Biochemist: How does a nanobody grip a mostly helical surface where methionine, leucine and isoleucine lie among charged side chains? It has to cover the greasy groups while leaving the charges water or a partner.

The target is a DUF924 domain-containing protein from Rickettsiales: MIINEMKHYSKILDFWFKDKIKLNWFVKDLELDQKITTEFLGIYKNQLMNIGRDLKKIEDVKELLSLIILFDQFPRNMFRGKKESFDTDKEALRISRYLISNEFDDEVINNDYLLFLYMPFMHSENLKDQEMSVGLFKNVNKQSYEFAIKNRDIIERFGRFPQRNKALGRKSTGEENRFLKEFTLF

The starting nanobody, numbered sequentially rather than by an antibody scheme, is: QVQLVESGGGVVQTGDSLMLSCTVSGHTYPPFLSGWFRQTPRKQREFVAAIRAIDDALIYGNSVKGRFTVSRDNAKNMVYLRMNSLKPEDTAVYFCAVNDRSSKKAQEESKYKYWGQGTQVTVSS

Structural biologist: Every structure and binding effect we discuss is computed, not measured.

Biochemist: What does the first trial, binder Tyr29 to Trp in CDR1, do?

Structural biologist: Predicted affinity falls sharply. Tyrosine lies against target Val134, Gly135 and Lys138, whereas the tryptophan variant has no reliable pose. The larger ring may not fit against this helix.

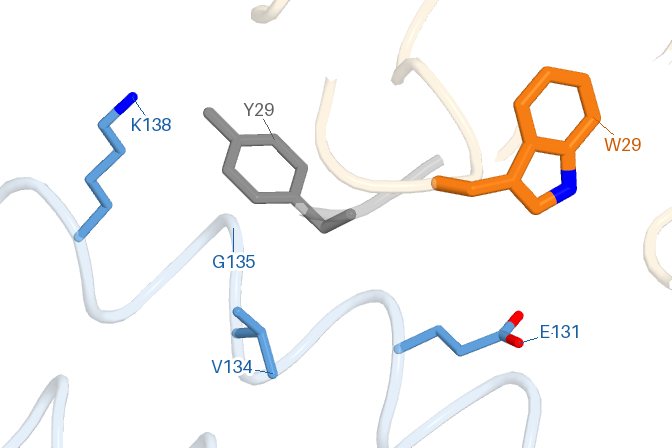
Binder Tyr29 to Trp on the earlier pose, with the old side chain gray, the new one orange, and target Glu131, Val134, Gly135 and Lys138 blue. Here and below, any dashes link polar atoms that lie close in one sampled model; the text counts only contacts that most of the models share.

Biochemist: And binder Phe32 to Tyr, in the same loop?

Structural biologist: It scores far below the start. Phenylalanine covers target Met132, Gly135 and Leu136, and with tyrosine the placement becomes uncertain. This nonpolar patch probably offers the hydroxyl no partner.

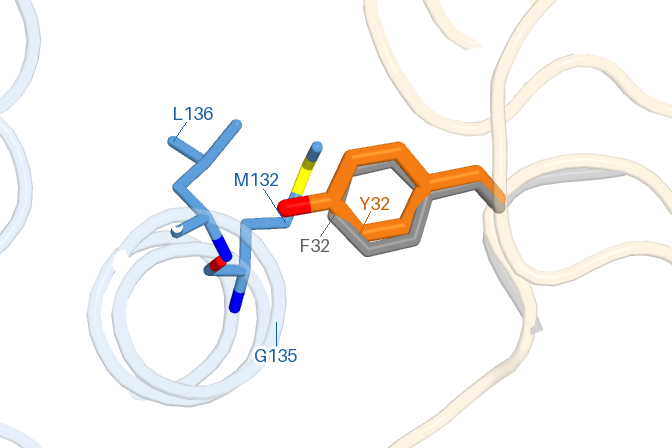
Binder Phe32 to Tyr on the earlier pose, beside target Met132, Gly135 and Leu136.

Biochemist: What about binder Lys104 to Arg with Gln107 to Met, in CDR3?

Structural biologist: The pair is expected to hurt. Lys104 rests on target Asn102 and makes a backbone hydrogen bond to target Glu103, while Gln107 has no consistent contact. The variant cannot be placed confidently, and neither mutation can be blamed alone.

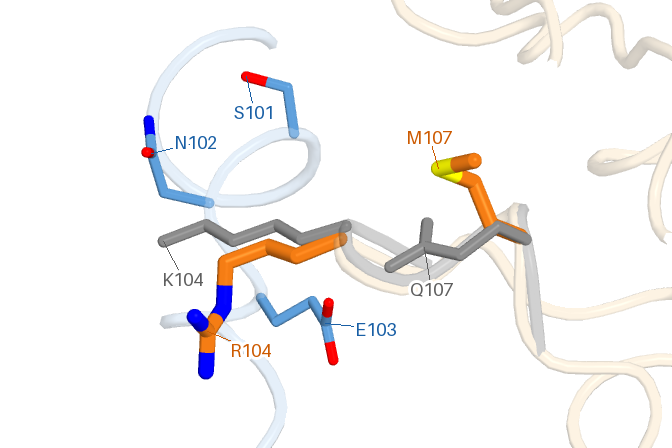
Binder Lys104 to Arg and Gln107 to Met on the earlier pose, with target Ser101, Asn102 and Glu103.

Biochemist: And binder Arg101 to Lys with Ser103 to His, also in CDR3?

Structural biologist: Predicted affinity rises, making this the working design. Lysine keeps arginine's salt bridge to target Asp106, and histidine, like serine, only grazes target Glu103. Binder Pro30 gains packing on target Met132, while binder Ile54 loses packing on target Arg97. These shifts don't clearly explain the gain.

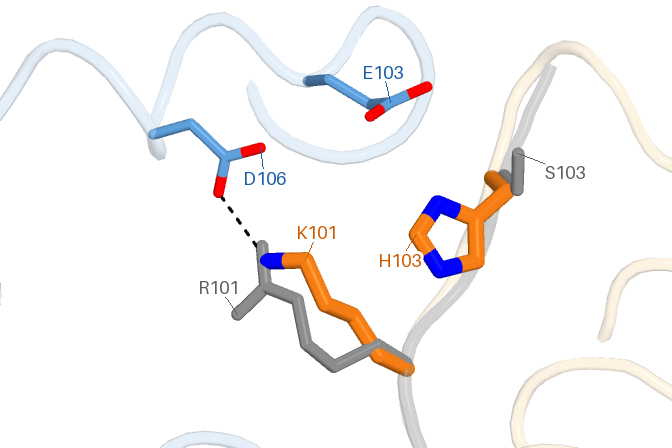
Binder Arg101 to Lys and Ser103 to His, with target Glu103 and Asp106.

Biochemist: How does binder Pro30 to Ser fare, in CDR1?

Structural biologist: It is much less likely to bind, by the model. Proline sits against target Glu131 and Met132, and serine leaves no dependable pose. The ring may supply both nonpolar surface and a useful loop shape.

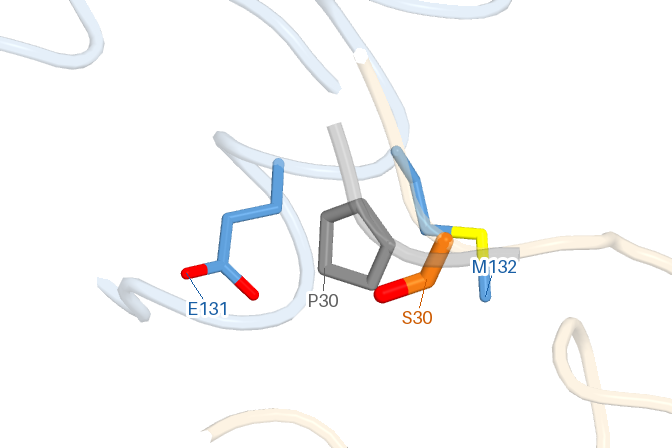
Binder Pro30 to Ser, beside target Glu131 and Met132.

Biochemist: What of binder Tyr29 to Phe, together with Ser102 to Glu in CDR3?

Structural biologist: The modelled interaction gets weaker. Phenylalanine keeps tyrosine's contacts, and glutamate brushes target Ile100 as well as Glu103, which serine already grazes. CDR2 gains some contacts, but binder Pro30 and Ala53 lose their packing on target Met132. Repulsion between the glutamates is plausible, though the missing hydroxyl could also matter.

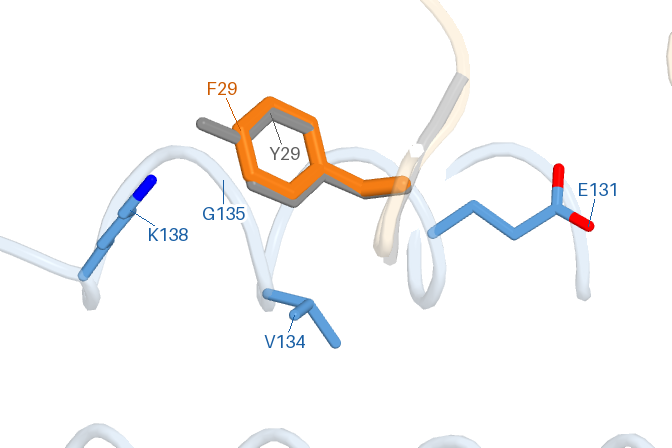
Binder Tyr29 to Phe, with target Glu131, Val134, Gly135 and Lys138.

Biochemist: And binder Tyr29 to Lys?

Structural biologist: Predicted affinity drops steeply, and no trustworthy pose emerges. Lysine lacks the flat ring that lies over target Val134 and Gly135, and its charge may repel target Lys138.

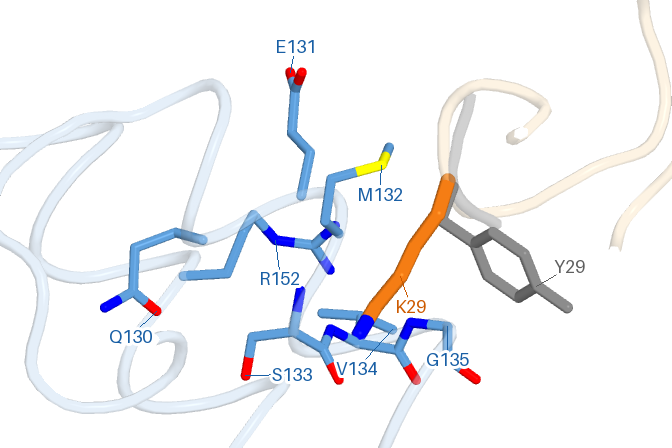
Binder Tyr29 to Lys on the earlier pose, with target Gln130 through Gly135 and Arg152.

Biochemist: What happens with binder Asp56 to Tyr, in CDR2?

Structural biologist: The modelled interaction gets much stronger, and the working design takes this mutation. Aspartate hardly reaches target Lys128, whereas tyrosine packs against it and hydrogen-bonds to target Asp129. A ring suits lysine's hydrocarbon stem, and a hydroxyl suits a carboxylate. Binder Ile54 also gains contact with target Leu136, and binder Arg72 no longer sits near the like charge of target Lys128.

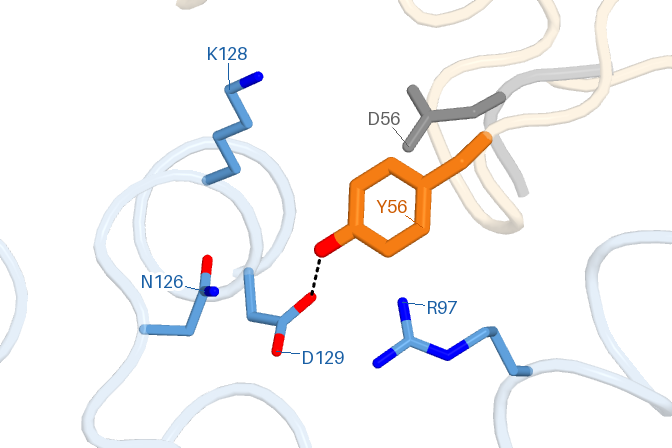
Binder Asp56 to Tyr, with target Arg97, Asn126, Lys128 and Asp129.

Biochemist: And binder Lys104 to Thr?

Structural biologist: It is expected to hurt badly. Lysine here hydrogen-bonds to target Asn102 and holds target Glu103 through packing and a backbone hydrogen bond. With threonine the pose is unresolved, perhaps because a short, branched side chain cannot lie along this stretch.

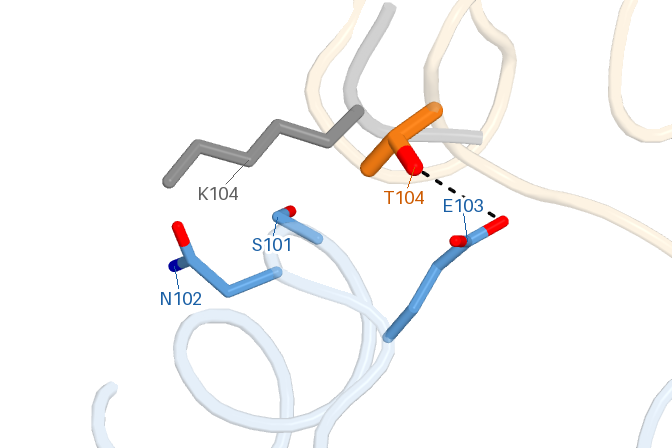
Binder Lys104 to Thr, beside target Ser101, Asn102 and Glu103.

Biochemist: How about binder Phe32 to Trp?

Structural biologist: It scores far below the working design. Phenylalanine's fit against target Met132, Gly135 and Leu136 gives way to an uncertain pose. Since tyrosine also fares poorly, the space seems too tight for anything larger.

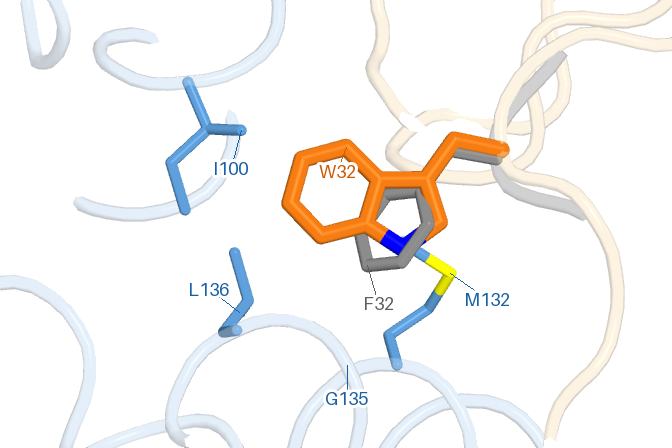
Binder Phe32 to Trp, with target Ile100, Met132, Gly135 and Leu136.

Biochemist: What does binder Ser102 to Gly do?

Structural biologist: Predicted affinity falls a long way. Serine only skims target Ile100, Ser101 and Glu103, and glycine skims just the last. Binder His103 and Asn74 gain contacts, but binder Pro30 and Ala53 lose packing on target Met132, as does binder Phe32 on target Leu136. A more flexible CDR3 may unsettle the wider interface.

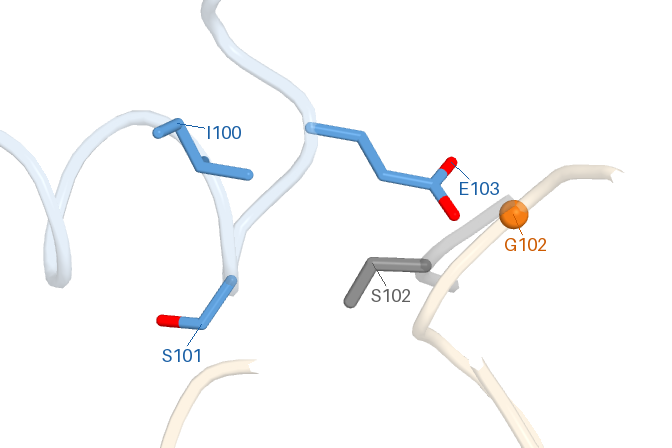
Binder Ser102 to Gly, with target Ile100, Ser101 and Glu103.

Biochemist: And binder Ala53 to Gly, in CDR2?

Structural biologist: Predicted affinity is about level, so alanine stays. Its methyl rests on target Met132, which glycine scarcely touches. Binder Ile54 gains packing on target Arg97 while binder Asp55 loses it on target Ser101. The methyl appears dispensable.

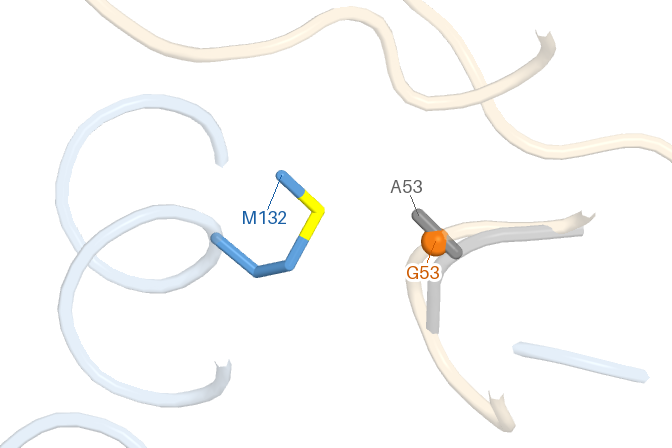
Binder Ala53 to Gly, beside target Met132.

Biochemist: What about binder His103 to Ser with Tyr112 to Glu, both in CDR3?

Structural biologist: That variant is far less likely to bind, by the model, and has no convincing pose. Histidine now hydrogen-bonds to target Glu103, while Tyr112 makes no steady contact. Either the lost bond or a disturbed loop could be responsible.

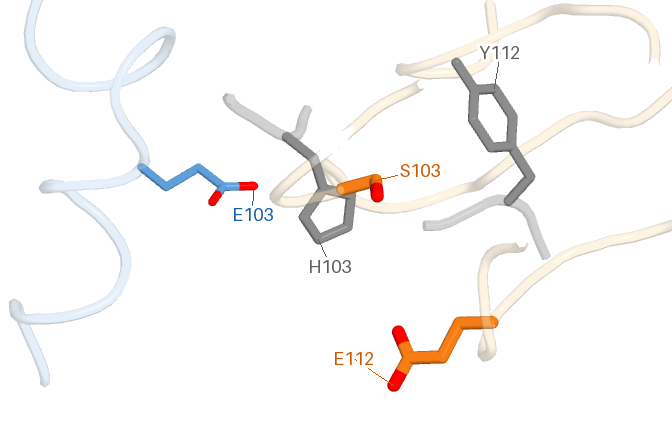
Binder His103 to Ser and Tyr112 to Glu, with target Glu103.

Biochemist: And binder Ser102 to His?

Structural biologist: It scores above the working design and is carried forward. Where serine makes only glancing contacts, histidine packs against target Ser101 and hydrogen-bonds to its backbone. The polar ring seems to bridge a gap that serine cannot.

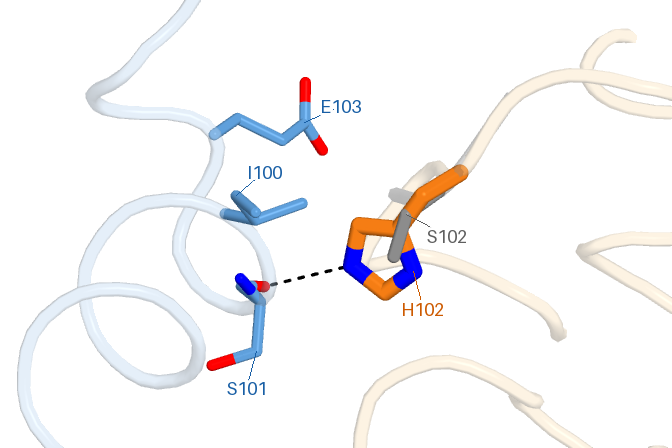
Binder Ser102 to His, with target Ile100, Ser101 and Glu103.

Biochemist: How does binder Tyr56 to Asp with Lys104 to Arg fare?

Structural biologist: The modelled interaction weakens. Aspartate gives up the bond to target Asp129 and most contact with target Lys128. Arginine keeps hold of target Glu103 but not Asn102. Losing tyrosine probably contributes, given its earlier effect alone, but arginine's share is unknown.

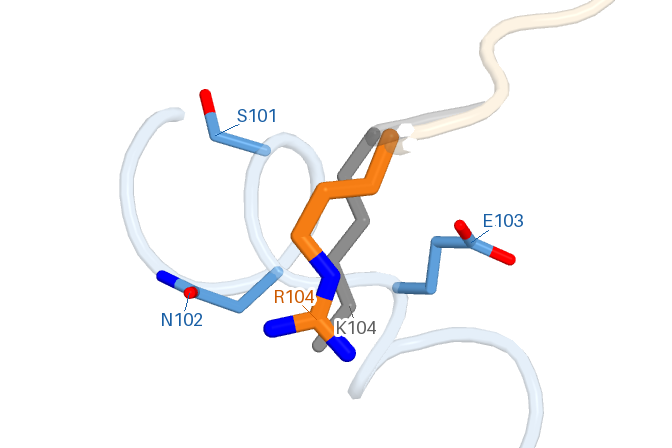
Binder Lys104 to Arg, beside target Ser101, Asn102 and Glu103.

Biochemist: What about binder Pro30 to Tyr?

Structural biologist: Predicted affinity falls heavily. Tyrosine still meets target Glu131 and Met132, but binder Tyr29, Ala53 and Ile54 lose packing on target Gly135, Met132 and Leu136, respectively. Its bulk, or the loss of proline's rigidity, may displace those neighbours.

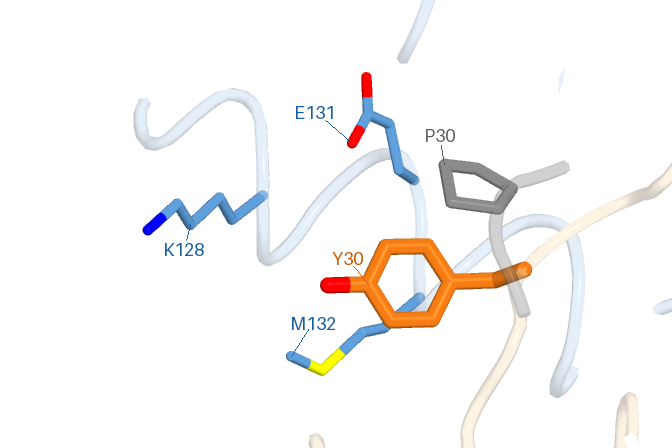
Binder Pro30 to Tyr, with target Lys128, Glu131 and Met132.

Biochemist: And binder Thr28 to Asp, in CDR1?

Structural biologist: It scores about the same and is not kept. Threonine lightly touches target Val134, Tyr145 and Arg152, while aspartate forms a salt bridge with target Lys138. The cost of pulling water off both charges may cancel their attraction.

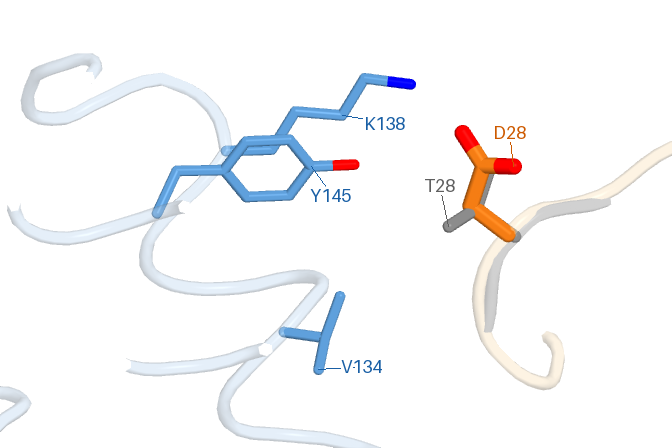
Binder Thr28 to Asp, with target Val134, Lys138 and Tyr145.

Biochemist: Which design comes out best overall?

Structural biologist: The binder carrying Asp56 to Tyr, Arg101 to Lys, Ser102 to His and Ser103 to His. It scores far above the start, with a confidently predicted interface.

Its sequence is: QVQLVESGGGVVQTGDSLMLSCTVSGHTYPPFLSGWFRQTPRKQREFVAAIRAIDYALIYGNSVKGRFTVSRDNAKNMVYLRMNSLKPEDTAVYFCAVNDKHHKKAQEESKYKYWGQGTQVTVSS

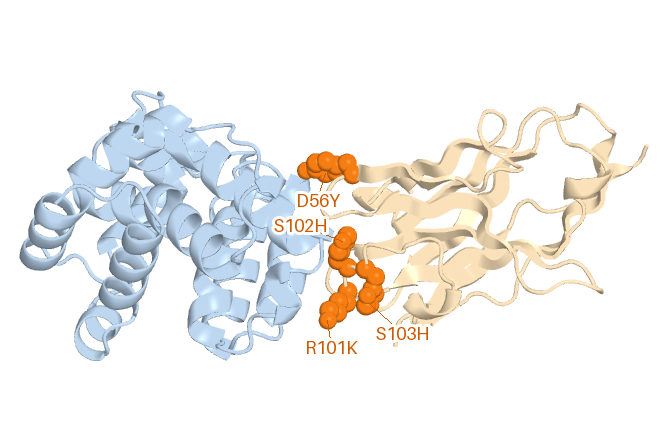
The whole final complex, with the target pale blue, the binder pale orange and side chains that differ from the start as orange spheres.

Biochemist: So what does this target want from a binder?

Structural biologist: The predictions favor a closely fitted nonpolar centre around target Met132, Gly135 and Leu136. The binder supplies it with tyrosine at 29, proline at 30 and phenylalanine at 32, plus Ile54, which packs extensively but is never varied.

Around that centre, they favor side chains that both pack and hydrogen-bond: binder Tyr56 at target Lys128 and Asp129, binder His102 at target Ser101, and binder Lys104 along target Asn102 and Glu103. A positive charge at binder position 101 pairs with target Asp106.

In the binder, they argue against larger rings at 29 or 32, lysine at 29, replacing Pro30, glycine at 102 and threonine at 104. An extra salt bridge, as at 28, need not raise predicted affinity.